# Editing a minibinder against human Profilin-1

Target, human Profilin-1: AGWNAYIDNLMADGTCQDAAIVGYKDSPSVWAAVPGKTFVNITPAEVGVLVGKDRSSFYVNGLTLGGQKCSVIRDSLLQDGEFSMDLRTKSTGGAPTFNVTVTKTDKTLVLLMGKEGVHGGLINKKCYEMASHLRRSQY

Starting binder: SEIDRINRELLRLSRRLDEGTISPEELERLERRYFEIKDRLKREIGGQERLPPDHSIAVFLLEQIREKIRRRRQ

Backbone model:
Amino acid sequence: AGWNAYIDNLMADGTCQDAAIVGYKDSPSVWAAVPGKTFVNITPAEVGVLVGKDRSSFYVNGLTLGGQKCSVIRDSLLQDGEFSMDLRTKSTGGAPTFNVTVTKTDKTLVLLMGKEGVHGGLINKKCYEMASHLRRSQY
Amino acid sequence: SEIDRINRELLRLSRRLDEGTISPEELERLERRYFEIKDRLKREIGGQERLPPDHSIAVFLLEQIREKIRRRRQ
């Protein structure tokens, strides 16, 4: 219930099509997400790839988030002072691609996917600012 | 609950500030609304040291709204 308000905040300005708050410690799980979209389906294995020690294989192979294939554009997810990763969805048949940012806090991952045409810098800034708030709130 | 009402009102305010043209008169009204809601949140929080997620996000919303008002006054 309480974490759904975070999704509402992230979705409020209309720039994003999907959002999630995911716990990554112990038994990873989606704490809240936009219903019926992609991030609600994120699996523990996908979380493991995001927070895992191997920081190079996903540049070659990509990764998935709720089954959605993504290319990794920039990884600083485990980097102190950054704690962010920028990705882009992969498409088939000329379908549009979307910018994605993942940020990491002490207890959570915050994920955002922009709508078509929404600049990756905006998505990164939104995600980073929410993560900063969560870190100040001891999450 | 009161925190749920506060969060809905803050989201509505935030969304209005993201919309296009806002007259000086409306901006003043929105700022008064912001201070009214801020006072209600302060009472709802009381002396709590650790905030539940619903209360924590309301504080973040207030910060976001203050910044949006500031930018419109520049």

Every structure and binding outcome here is a computed prediction, and none comes from an experiment.

## 1. Positions 14, 54 and 62

The first variant changes the binder from S to A at position 14, D to N at position 54 and L to I at position 62. Only D54 has a steady partner, target G2. What do these modest edits do?

Prediction: Together they stabilize the complex, and this variant becomes the incumbent, the design that further edits build on. N54 still rests on target G2, while A14 and I62 make no steady contact, so the contacts do not explain the gain.

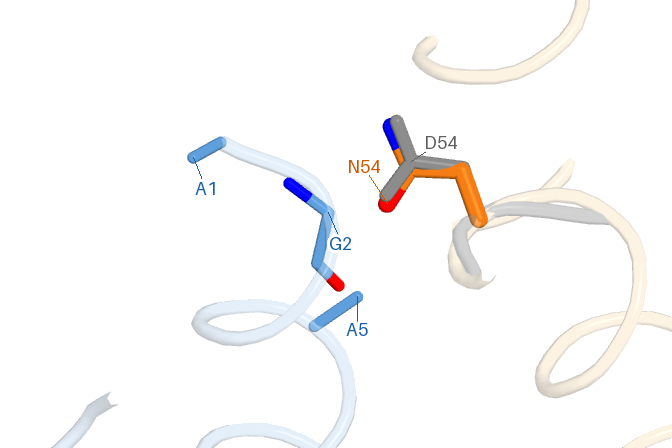
D to N at position 54 near target G2 and A5, with the old side chain gray, the new one orange and target residues blue. The close-ups each come from a single predicted structure, whose polar contacts are dashed; the description keeps to bonds found in a majority of the models.

## 2. Positions 37, 50, 56 and 60

Binder S56 hydrogen-bonds to target Y6, H133 and S137, and binder F60 lies against target M130 and H133. Binder R50 grazes target Q138, while I37 has no steady partner. What follows from I to E at position 37, R to A at position 50, S to H at position 56 and F to Y at position 60?

Prediction: The complex is greatly destabilized, and the incumbent stays. No reliable bound arrangement emerges. Histidine may be too bulky for serine's polar niche, but any of the edits could be responsible.

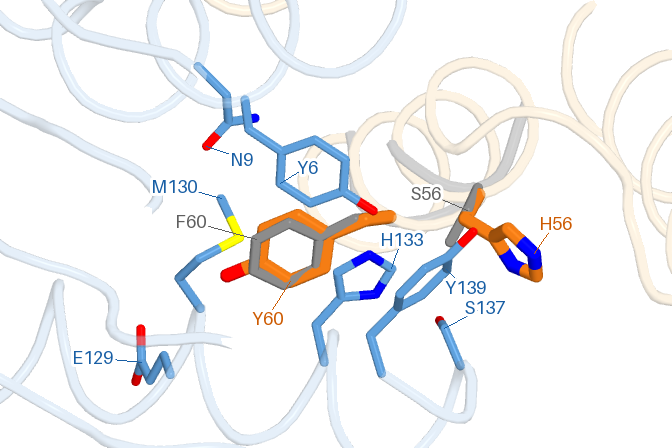
S to H at position 56 and F to Y at position 60, with target Y6, M130, H133 and S137.

## 3. Position 15

R15, on the binder's first helix, leans on target A12. How does R to W at position 15 fare?

Prediction: It strongly destabilizes the complex and is dropped. W15 has no steady target contact. Binder L11 leaves target D8 and binder I57 leaves target M130, although other contacts form. A rigid indole probably cannot lie where the flexible arginine does.

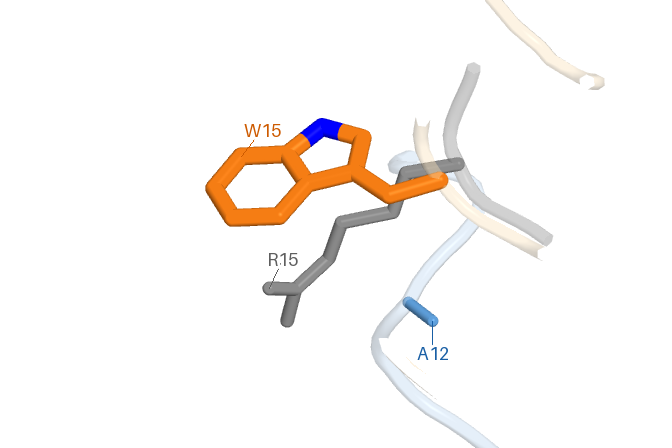
R to W at position 15, with target A12.

## 4. Position 18

Binder D18 only brushes target D13, another acidic residue. What is the effect of D to S at position 18?

Prediction: The edit destabilizes the complex, so the incumbent keeps D18. Serine brushes target D13 just as lightly. Removing a like charge sounds helpful, and the contacts leave the loss unexplained.

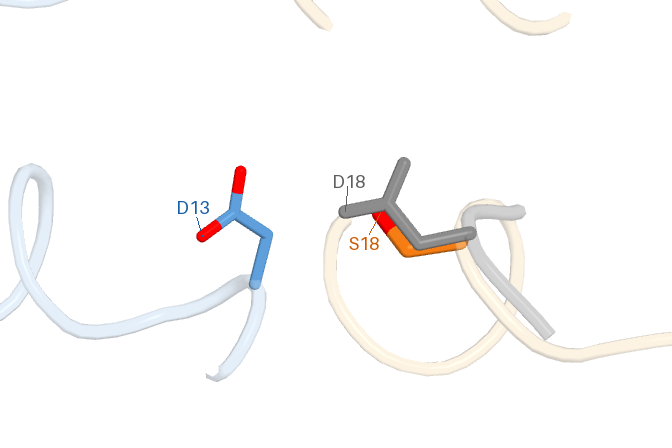
D to S at position 18, with target D13.

## 5. Position 53

P53, in the binder's third helix, sits against target W3. Does P to I at position 53 make a difference?

Prediction: Stability is about the same, and proline stays. I53 reaches target G2, W3, Y6 and Y139, but among other shifts, binder S56 loses its hydrogen bonds to target Y6 and H133. The added packing and lost bonds may cancel.

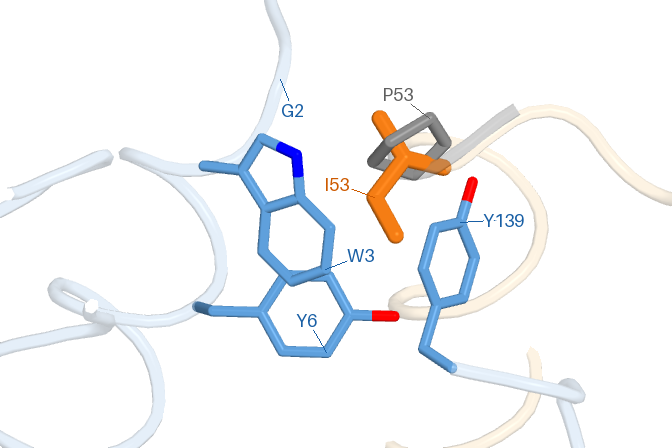
P to I at position 53, with target G2, W3, Y6 and Y139.

## 6. Position 57

Binder I57 nestles among target A5, Y6, N9 and M130. What happens when it turns polar, with I to Q at position 57?

Prediction: The complex is about as stable as before, so the incumbent stands. Q57 loses target M130, keeps the other partners and adds a backbone hydrogen bond to target Y6. New binder contacts with target Q138 and Y139 may offset the lost hydrophobic packing.

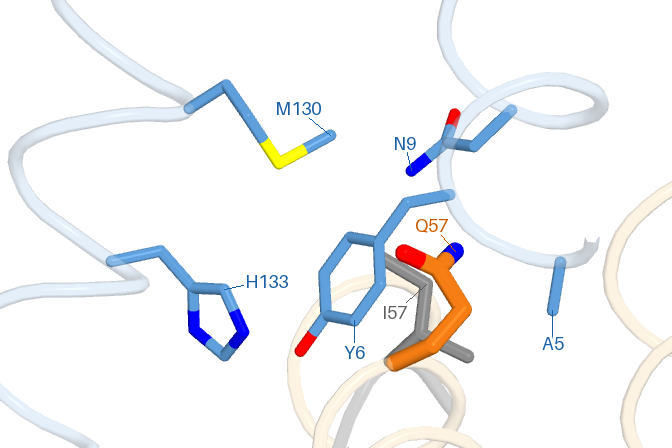
I to Q at position 57, with target A5, Y6, N9 and M130.

## 7. Position 57 again

Binder I57 still spans target A5, Y6, N9 and M130. What does shortening it do, with I to A at position 57?

Prediction: Alanine stabilizes the complex and is carried forward. A57 touches target A5 and Y6, with a backbone hydrogen bond to Y6. Target Y139 gains a backbone hydrogen bond with binder L51 and packing from binder P53. In this setting, a smaller side chain may let the helix settle differently.

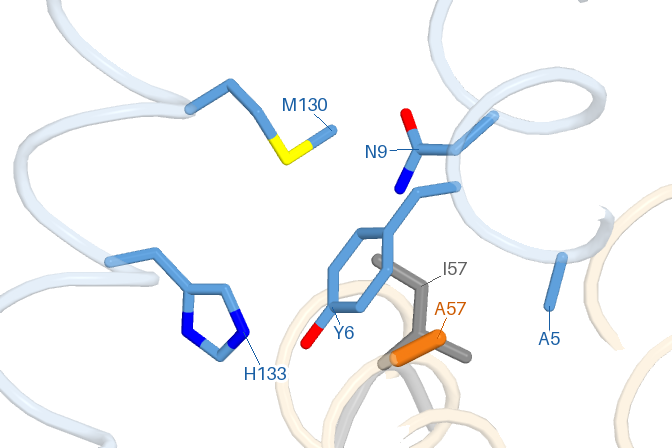
I to A at position 57, with target A5, Y6, N9 and M130.

## 8. Positions 54, 57 and 61

Binder N54 meets target G2, binder A57 meets target A5 and Y6, and binder L61 skims target N9. What comes of N to E at position 54, A to I at position 57 and L to Q at position 61?

Prediction: The combination destabilizes the complex and is set aside. E54 and Q61 contact the target much as their predecessors do, and I57 regains target N9 and M130. Undoing the previous gain plausibly contributes, though the edits are not separated here.

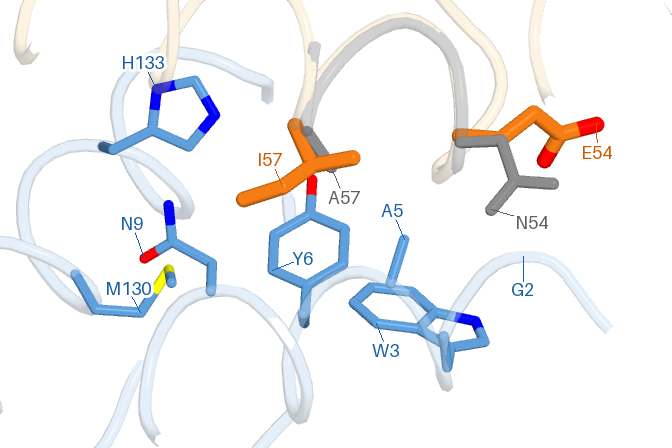
A to I at position 57 and N to E at position 54, with target G2, Y6, N9 and M130.

## 9. Position 18 again

The incumbent now carries A57, and its D18 remains at the fringe of target D13. How does D to S at position 18 play out here?

Prediction: It slightly stabilizes the complex and is kept. S18 has no steady target contact. Relief of charge repulsion cannot be the whole explanation, since the same edit loses in variant 4. Its effect seems to depend on the rest of the binder.

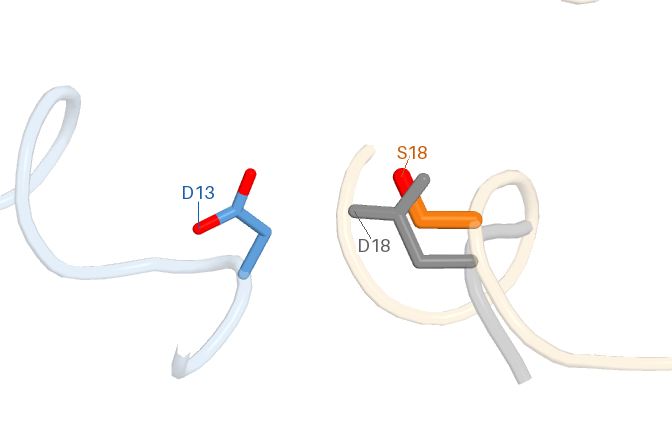
D to S at position 18, beside target D13.

## 10. Positions 7, 50 and 54

Binder N7 grazes target A5, binder R50 lies near the similarly charged target K107, and binder N54 rests on target G2. What about N to L at position 7, R to H at position 50 and N to W at position 54?

Prediction: A large destabilization leaves the incumbent in place. The binder cannot be placed on the target with confidence. Tryptophan might crowd target G2, but there are no dependable contacts to check that against.

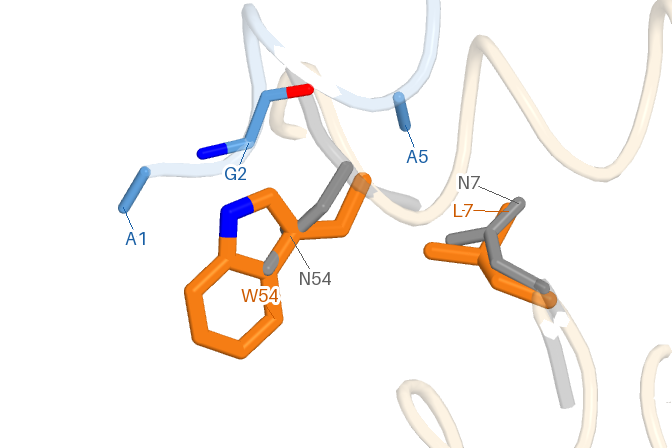
N to W at position 54 and N to L at position 7, with target A1, G2 and A5.

## 11. Position 61

Binder L61 hardly reaches target N9. What does an aromatic ring do there, with L to F at position 61?

Prediction: Stability is essentially unchanged, and the edit is not adopted. F61 presses against target N9 and A12, and binder F60 also reaches N9. However, the salt bridge from binder E63 to target R136 disappears, as does binder P53's contact with target Y139, perhaps balancing the gains.

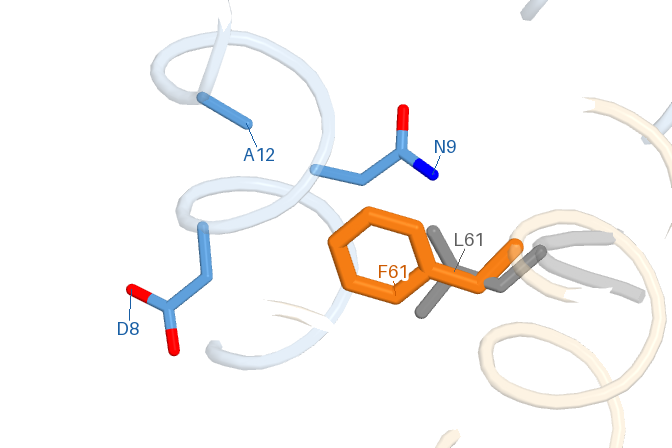
L to F at position 61, with target D8, N9 and A12.

## 12. Positions 12, 48, 57 and 61

Binder R12 and Q48 lack steady partners, binder A57 touches target A5 and Y6, and binder L61 skims target N9. What results from R to E at position 12, Q to R at position 48, A to I at position 57 and L to F at position 61?

Prediction: These edits stabilize the complex, and all enter the incumbent. I57 covers target A5, Y6, N9 and M130, while binder F60 and F61 also close around N9. Neither I57 nor F61 helps alone in earlier comparisons, so they may cooperate. E12 and R48 make no steady contact but could contribute indirectly.

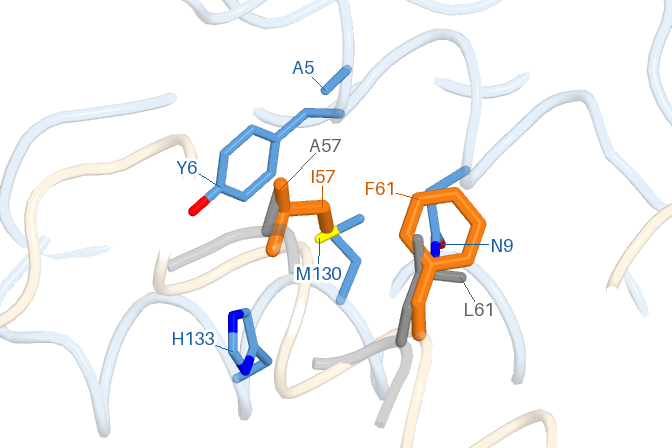
A to I at position 57 and L to F at position 61, with target A5, Y6, N9 and M130.

## 13. Positions 11, 14, 57 and 61

Binder L11 lies on target D8 and A12, and binder A14 grazes that same alanine. Binder I57 covers target A5, Y6, M130 and N9, sharing N9 with binder F61. How does the complex respond to L to G at position 11, A to L at position 14, I to S at position 57 and F to Q at position 61?

Prediction: It is severely destabilized, and the incumbent holds. L14 reaches target A12 and Q61 retains target N9, but G11 has no steady contact and S57 keeps only target A5 and Y6. Binder R15 also loses target A12, and binder S56 a hydrogen bond to target H133. Lost packing and glycine's tendency to loosen helices are plausible causes.

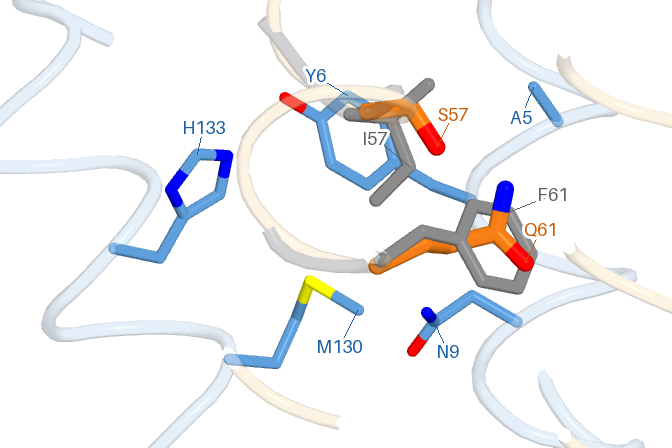
I to S at position 57 and F to Q at position 61, with target A5, Y6, N9 and M130.

## 14. Position 61 again

Binder F61 lies against target N9, a polar amide. Where does F to E at position 61 lead?

Prediction: The edit sharply destabilizes the complex and is discarded. E61 hydrogen-bonds to target N9, but binder L11 loses target A12 and binder P53 loses its backbone hydrogen bond to target Y6. The new bond probably cannot repay the cost of partly burying a charge.

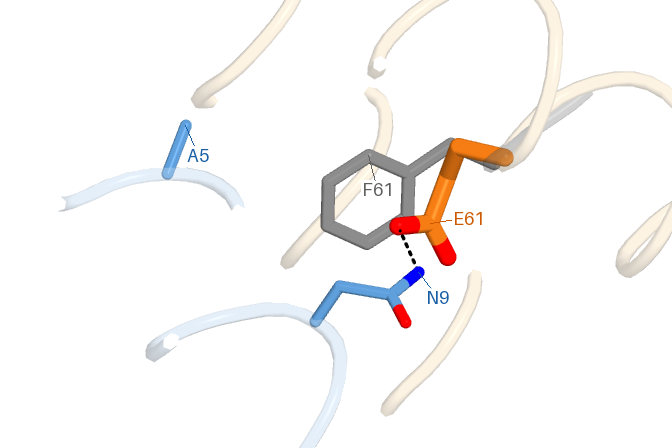
F to E at position 61, with target A5 and N9.

## What the predictions favor

The best design is variant 12, predicted to form a far more stable complex than the start: SEIDRINRELLELARRLSEGTISPEELERLERRYFEIKDRLKREIGGRERLPPNHSIAVFFIEQIREKIRRRRQ

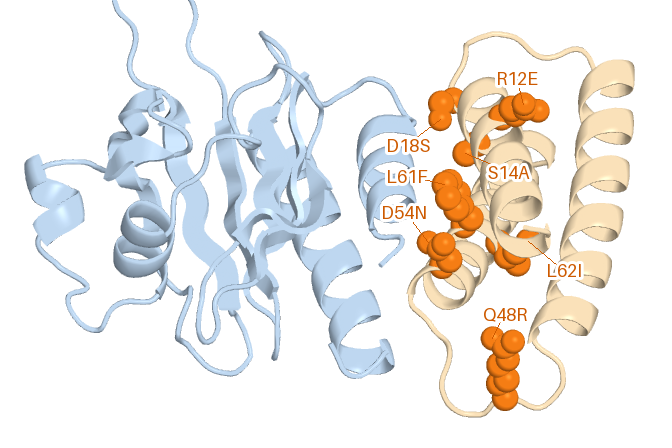
The final complex, with the target pale blue, the binder pale orange and side chains that differ from the start as orange spheres.

The binder's third helix carries most of the modelled interface. The predictions favor a small polar S56, bonding to target H133 and S137, and an aromatic F60 against target N9, E129, M130 and H133, though neither is edited alone. Binder P53 sits on target W3 and Y139, where isoleucine does about as well. Binder N54 covers target G2, and binder Q64 hydrogen-bonds to target N9.

Binder positions 57 and 61 are best chosen together. Alanine is preferred at 57 alongside L61, yet the best design pairs hydrophobic I57 and F61 around target N9. On the first helix, the predictions favor keeping L11 against target D8 and A12, and the long, flexible R15 against that same alanine.

They argue most clearly against tryptophan at binder position 15 and glutamate at 61. Glycine at 11 and bulky rings at 54 or 56 are suspect, but only from combined edits. An added contact is no guarantee of predicted stability, so weigh each against what shifts elsewhere.